Target, 6-carboxy-5,6,7,8-tetrahydropterin synthase from Pseudomonadota: MFELSKQFRFDAAHTLQRAIETESSRRIHGHSYRAEVTVRGTPDPASGMIVDLGVLEAALFDAHEALDHRFLDEINDLGPATMENLCLWIWRRLEPAVGNLARVTVFRDSSGETCVYHGPEVTA

Starting design, a 68-residue minibinder: SREDRELVEKEIDRVYALGEHKYEDGMSFEETLEYARDLARKLGEKYGQAAAIEEVYQSAKAQLEEIR

Structure prediction before any mutation:
């Protein structure tokens, strides 16, 4: 079994969610994020690859373009702009095009925080 | 119009917030201004506000100068 990872970076802004003061609570913060996408599998004998790198690269570019320089609040399916929700969003965005996803990791290097999503729980 | 004004103000806020973050994260002030200029251009072109690009940049720059 092999794992292959590829990273992309994006900068995005979001407002702090304040349930009490929706009219006057517009505080906008910028963050730099690093996302790492990992696939896991056995290489195809004909190609020698566990994933087509062109497909992986295109899928990450699509996710990057949807997140970079955006207000995360405007991404309808994201929810609160947490690292957990970014992991979930990236997973769901990539899943149709990229098989064998093992995990999505989001880093916020300035604060030293890391969140890993391993995909849906597999039940026995 | 009021709607156009609100869109420009949102772009200014975004350019300032991302520029401030880069500067606080260690980018030089000169590089921060270049980042802010490039961002103002990209956002204006992406959202059909090309006529406002210079206003967005200059307004965000003025705010960035306050934290230099």
């Amino acid at each position: 079994m092999f794992e292959l990872s590829k990273q992309f970076r994006f900068d995005a802004a979001h407002t702090l969610q304040r349930a009490i003061e929706t009219e006057s609570s517009r505080r906008i913060h910028g963050h730099s994020y690093r996302a790492e996408v990992t696939v896991r599998g056995t290489p195809d004998p004909a190609s020698g690859m566990i994933v087509d790198l062109g497909v992986l690269e295109a899928a990450l570019f699509d996710a990057h373009e949807a997140l970079d320089h955006r207000f995360l609040d405007e991404i309808n399916d994201l929810g609160p702009a947490t690292m957990e929700n970014l992991c979930l969003w990236i997973w769901r965005r990539l899943e149709p095009a990229v098989g064998n996803l093992a995990r999505v990791t989001v880093f916020r290097d300035s604060s030293g925080e890391t969140c890993v999503y391993h995909g849906p729980e597999v039940t026995a | 119009s009021r709607e156009d004004r609100e869109l420009v103000e949102k772009e200014i806020d975004r350019v300032y917030a991302l520029g401030e973050h880069k500067y606080e994260d260690g980018m030089s002030f000169e590089e921060t201004l270049e980042y802010a200029r490039d961002l103002a251009r990209k956002l204006g072109e992406k959202y059909g506000q090309a006529a406002a690009i210079e206003e967005v940049y200059q307004s965000a720059k003025a705010q960035l100068e306050e934290i230099r």

The site spans the target's strand residues D11 to A13, T15 and I28 to S32, its loop residues D68 to F71 and S110, and its helical residues H64, E65 and E74. The binder meets it with helices 1 and 2. All structures and outcomes here are computed rather than measured, so real binding may differ.

Each mutant is compared with the working design, the best sequence so far. Residues belong to the binder unless marked as the target's.

Problem: How does R14->A/L39->T compare with the starting design?

Solution: It ranks far better and becomes the working design. On helix 1, A14 gives up the arginine's hydrogen bond to the backbone of target H69 but still touches target F71. On helix 2, T39 keeps the leucine's contact with target H69 and adds a hydrogen bond to it. Smaller side chains may let the target loop settle closer, since E11 and L43 now reach it too. Neither mutation can be credited alone.

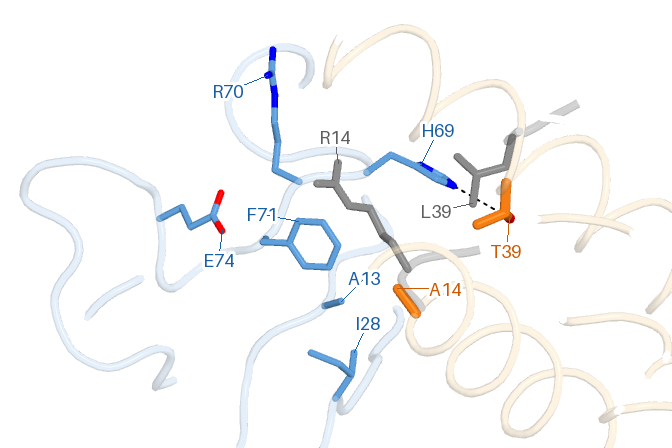
R14->A/L39->T, with old side chains in gray, new ones in orange and target residues, including H69, R70 and F71, in blue. The close-ups each come from a single predicted structure, whose polar contacts are dashed; some don't hold up in repeat predictions, and the text doesn't count them.

Problem: What does K10->T/A14->Y do on helix 1?

Solution: It is computed to be strongly unfavorable. In the working design, K10 forms a salt bridge with target E74, and both K10 and A14 lie against target F71. The mutant cannot be placed reliably, so its contacts are unknown. Losing the charge and crowding a ring into the alanine's space are both plausible causes.

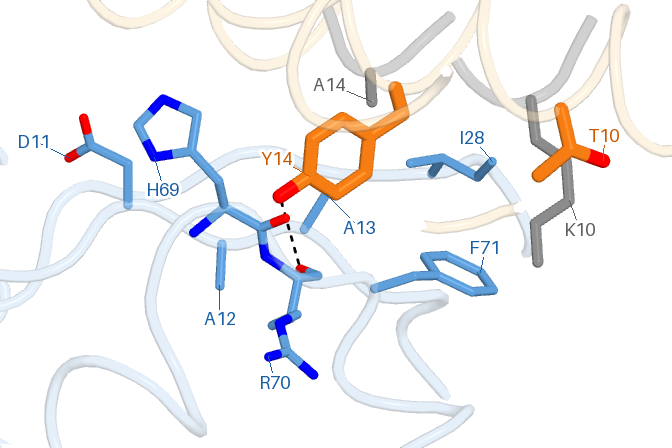
K10->T/A14->Y near target I28, H69, R70 and F71.

Problem: How do the two arginines of L7->R/K42->R fare?

Solution: The mutant ranks far worse. L7 only grazes target F71, whereas R7 pairs with target E74. On helix 2, R42 stays against target H69 and forms a salt bridge with target D68. Elsewhere, D13, L43 and K46 lose contacts with target I28, H69 and D68, respectively, while A17 and L18 gain some on the strands. These mixed changes do not explain the drop, but they show that new salt bridges need not improve a design.

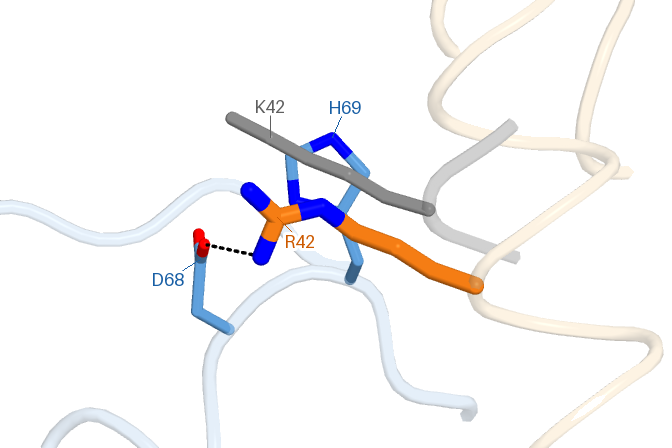
K42->R beside target D68 and H69.

Problem: What follows from A17->L/K42->E?

Solution: It is predicted to impair binding severely. L17, on helix 1, touches target I28 where the alanine touches target H29. E42 remains against target H69, but its negative charge may be unwelcome near target D68. Either the bulk or the charge reversal could be responsible, and a new salt bridge from K10 to target D73 does not compensate.

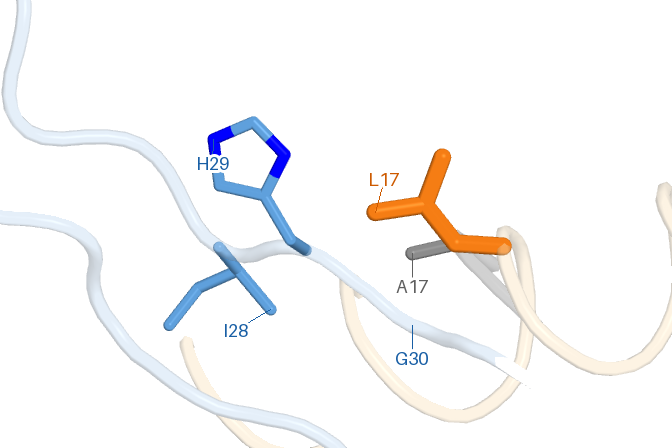
A17->L beside target I28, H29 and G30.

Problem: Where does D25->N/L43->F rank?

Solution: It ranks better, and both mutations are carried forward. L43, on helix 2, reaches only target H69, while F43 spreads across target H69, R70 and F71. Position 25 just brushes target S110 in either form, so the broad aromatic ring is the likelier contributor, though it is not tested alone. K46 also gains a hydrogen bond to the backbone of target E65, while T39 loses its bond to target H69.

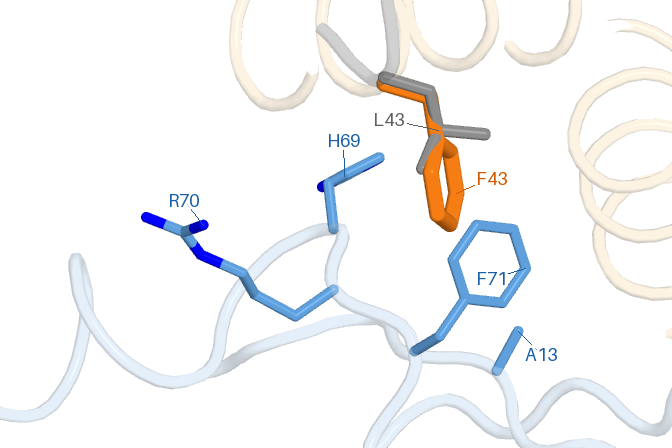
L43->F with target A13, H69, R70 and F71.

Problem: What is the effect of A14->V/L18->N?

Solution: It is computed to be highly unfavorable. A14 normally sits against target F71 and L18 covers target D11, G30 and H31, but the mutant has no dependable bound arrangement. A branched valine may crowd the loop, and a polar amide may be costly to bury in the leucine's place.

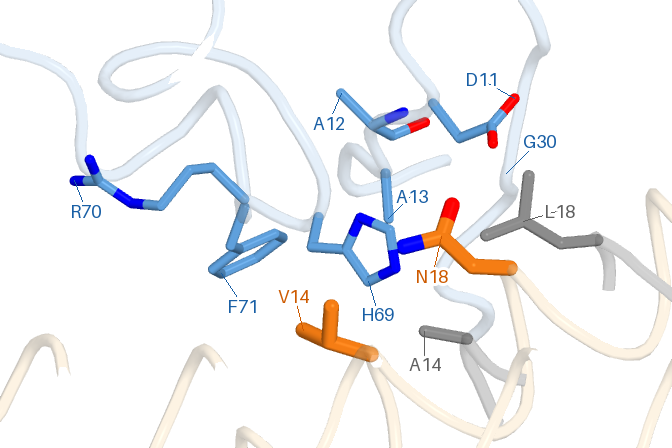
A14->V/L18->N among target D11, G30, H69 and F71.

Problem: How does E11->I/T39->S perform?

Solution: It is predicted to improve binding and becomes the working design. I11, on helix 1, contacts target F71 as the glutamate does, but offers that ring a nonpolar partner. S39 trades the threonine's packing against target H69 for a hydrogen bond to it, and K22 gains a salt bridge with target D11. Either mutation, or both, could account for the gain.

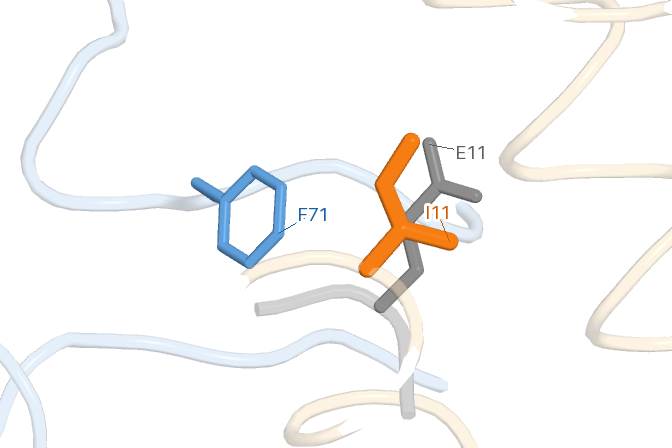
E11->I next to target F71.

Problem: What happens with E31->A/K46->A on helix 2?

Solution: The ranking is essentially unchanged. Position 31 has no lasting contact with the target in either form. A46 still touches target R70 but loses the lysine's hydrogen bonds to the backbone of target E65 and D68. Removing a positive charge beside target R70 may offset that loss. The working design is kept.

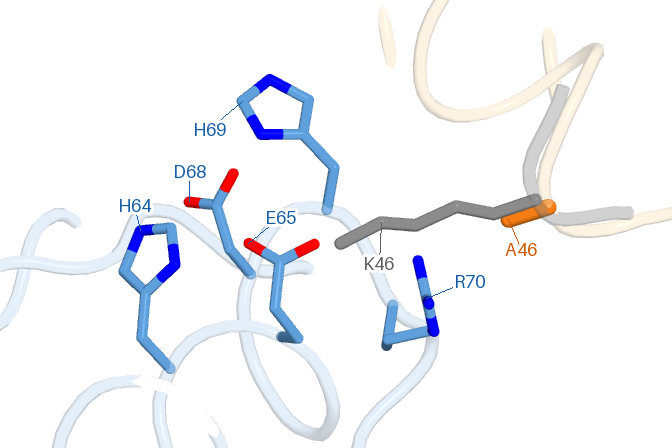
K46->A near target E65, D68 and R70.

Problem: How does S39->L/Y47->W compare?

Solution: It ranks far worse. L39 replaces the hydrogen bond to target H69 with simple packing. On helix 2, W47 keeps the tyrosine's contacts with target R70 and F71 and reaches target E74, but its hydrogen bond moves from the backbone of target F71 to that of target H69. The salt bridges from K22 to target D11 and from K42 to target D68 disappear, suggesting that the added bulk shifts the binder.

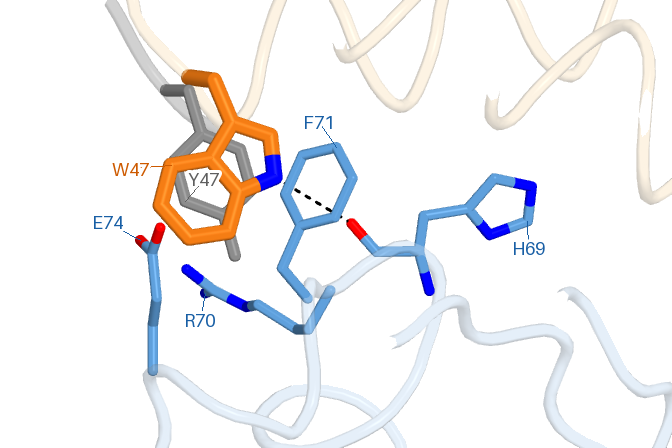
Y47->W with target H69, R70, F71 and E74.

Problem: What comes of A17->G/S39->T?

Solution: It is computed to be unfavorable. G17 lacks the methyl group that rests on target I28 and H29, and glycine also tends to destabilize helices. T39 touches target H69 without the serine's hydrogen bond, and the salt bridges of K22 and K42 are lost. The cost may come from either position.

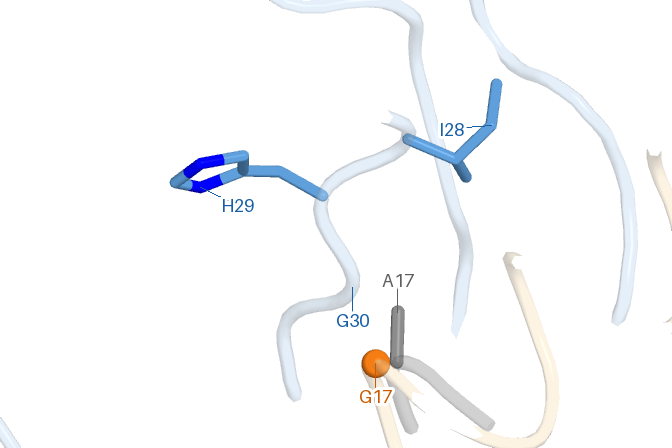
A17->G beside target I28, H29 and G30.

Problem: What do the two glutamates of H21->E/K46->E do?

Solution: They are computed to be about neutral and are not kept. E21, on helix 1, preserves the histidine's contact with target H31 and adds a hydrogen bond to the backbone of target S32. E46 turns a like-charge encounter with target R70 into a salt bridge, but forfeits the lysine's bonds to the target backbone. Gains and losses may cancel.

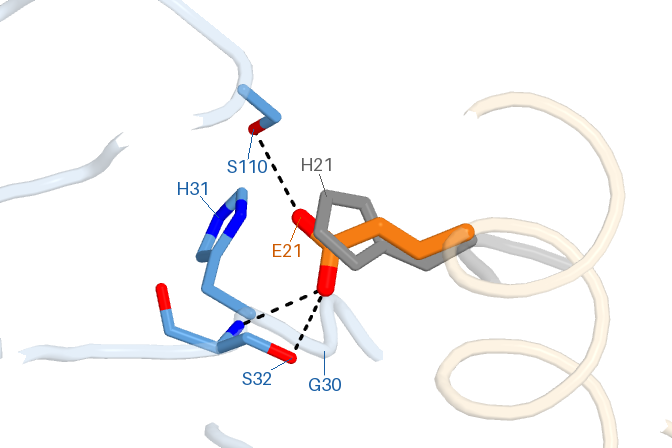
H21->E with target G30, H31, S32 and S110.

Problem: How does D13->L/L18->F fare on helix 1?

Solution: It is predicted to impair binding greatly. Position 13 touches target I28 either way. F18 retains the leucine's contacts with target D11 and G30 and extends to target A12, A13 and H69. However, A17 parts from target I28 and H21 from target H31. The ring may act as a wedge that lifts its neighbors, although an effect of L13 cannot be excluded.

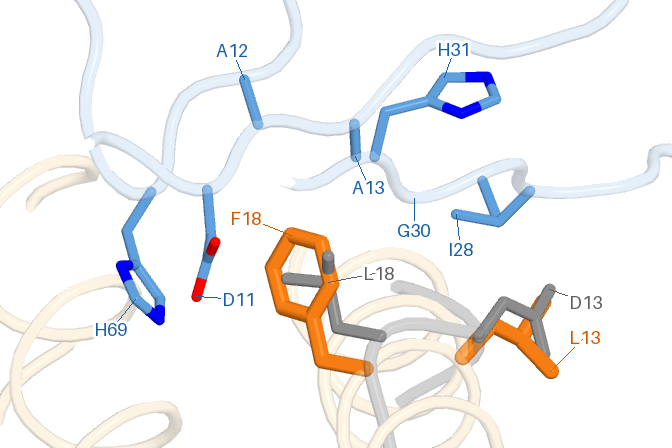
D13->L/L18->F among target D11, A12, A13, I28, G30 and H69.

Problem: Where does K10->N/Y47->L stand?

Solution: It ranks worse. N10 still lies against target I28 and F71 but cannot form the salt bridge with target E74. L47 keeps touching target F71, yet loses the tyrosine's hydrogen bond to that residue's backbone and its contact with target R70. The remaining packing seems insufficient to replace these interactions.

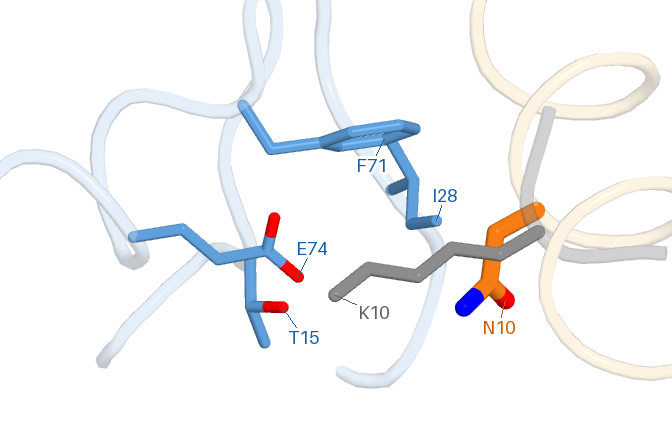
K10->N near target T15, I28, F71 and E74.

Problem: What is the result of H21->D/K46->Y?

Solution: Predicted binding stays about the same, and the working design stands. D21 only skims target G30 to S32 and S110, where the histidine rests on target H31. Y46 stays against target R70, shedding both the lysine's hydrogen bonds and its like charge. Both positions appear tolerant.

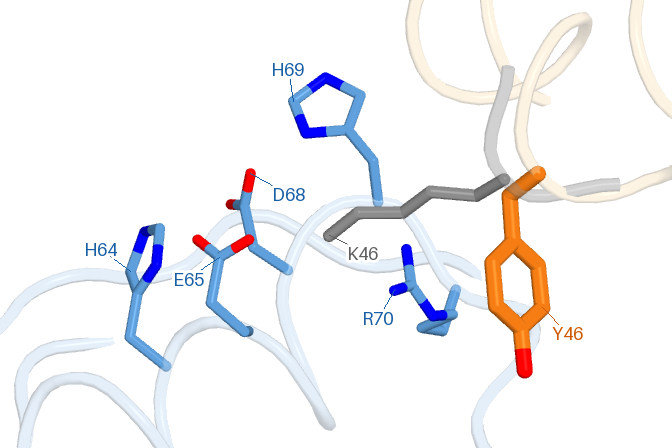
K46->Y near target E65, D68 and R70.

Problem: How does L18->I/K42->R rank?

Solution: It ranks about level and is not adopted. I18 keeps the contact with target D11 and exchanges target G30 for target A12. R42, like the lysine, pairs with target D68 and leans on target H69. Both mutations preserve the side chain's character. The tolerance of R42 here suggests that R7 is the larger liability in L7->R/K42->R, though the backgrounds differ.

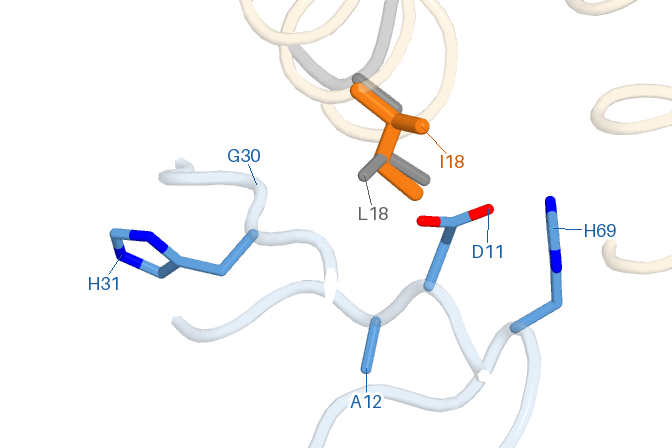
L18->I with target D11, A12, G30, H31 and H69.

Problem: What does H21->D/V56->T change?

Solution: It is computed to make little difference, so the working design remains. D21 again gives up the histidine's packing on target H31 for a glancing approach to that strand. Position 56, on helix 3, makes no persistent target contact as valine or threonine. The histidine ring appears dispensable.

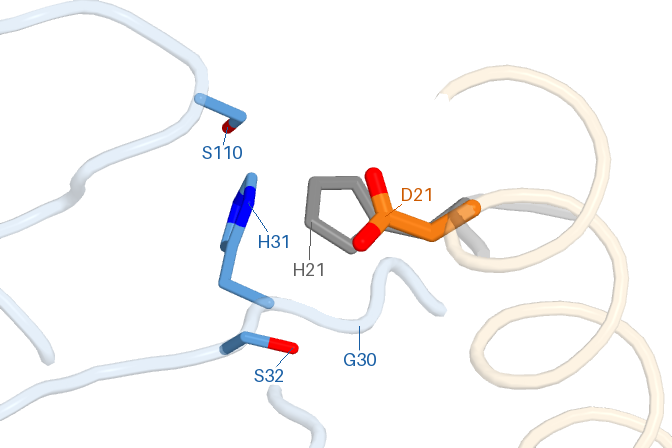
H21->D beside target G30, H31, S32 and S110.

Problem: What happens with H21->A/F43->D?

Solution: It ranks far worse. The contacts of H21 with target H31 and of F43 with target H69, R70 and F71 give way to an uncertain placement of the whole binder. Since other replacements at 21 are tolerated, the likelier cause is D43, which puts a short, charged side chain where a ring covers the loop.

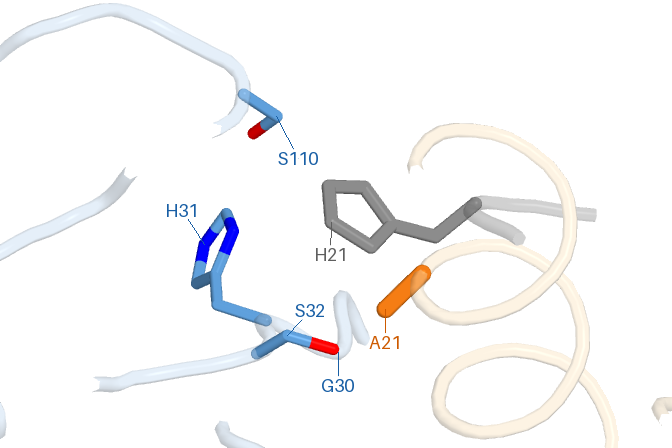
H21->A with target G30, H31, S32 and S110.

Problem: How does K10->V/I11->W perform?

Solution: It is computed to be very unfavorable. V10 keeps the contact with target I28 but loses target F71 and the salt bridge with target E74. W11, despite its size, finds no stable contact, whereas I11 rests on target F71. The loss of this hold around target F71 probably explains the drop.

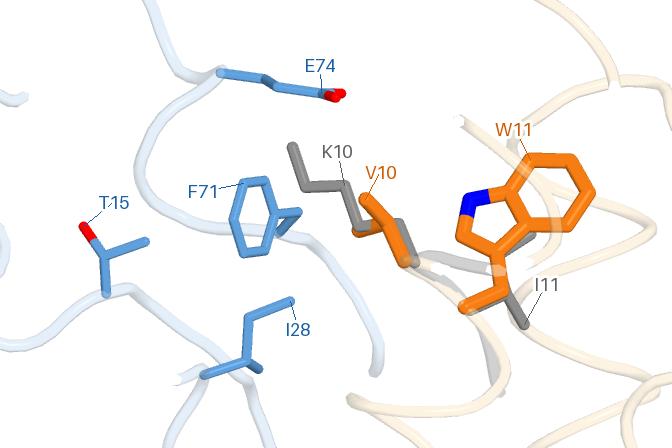
K10->V/I11->W near target T15, I28, F71 and E74.

The best design overall is the working design reached with E11->I/T39->S. It differs from the start by E11->I/R14->A/D25->N/L39->S/L43->F, ranks far better, and has a confidently predicted interface.

Final sequence: SREDRELVEKIIDAVYALGEHKYENGMSFEETLEYARDSARKFGEKYGQAAAIEEVYQSAKAQLEEIR

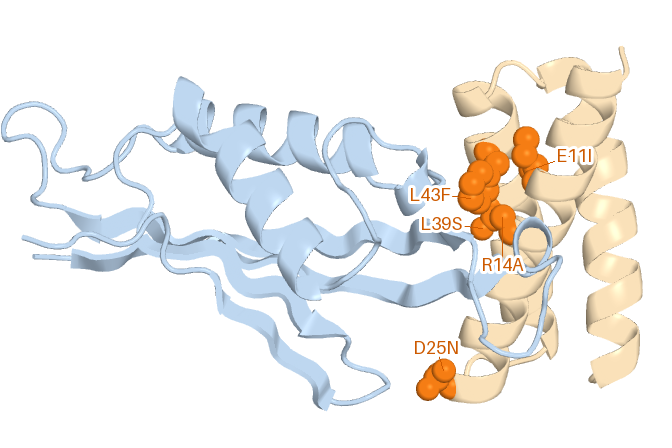
The whole final complex, with the target in pale blue, the binder in pale orange and side chains that differ from the start as orange spheres.

The predictions favor a binder that fits closely around the target loop from D68 to F71, although paired mutations make each position's preference an inference. Target F71 is best served by nonpolar I11, small A14 and aromatic F43 and Y47, with the tyrosine also bonding to its backbone. Target H69 suits a small hydroxyl side chain at 39, preferably serine.

Around this core, the predictions favor positive charges at 10, 22 and 42, facing target E74, D11 and D68, respectively. Along the strands they favor alanine at 17 and leucine or isoleucine at 18, with Y35 supplying a hydrogen bond to target D11. Positions 21 and 46 accept varied chemistry.

The changes to avoid are those found in the poorly ranked mutants: arginine at 7, loss of the positive charge at 10, tryptophan at 11, added bulk at 14, 17 or 39, glycine at 17, asparagine or phenylalanine at 18, an acid at 42 or 43, and leucine or tryptophan at 47. In these models, a close fit matters more than extra contacts.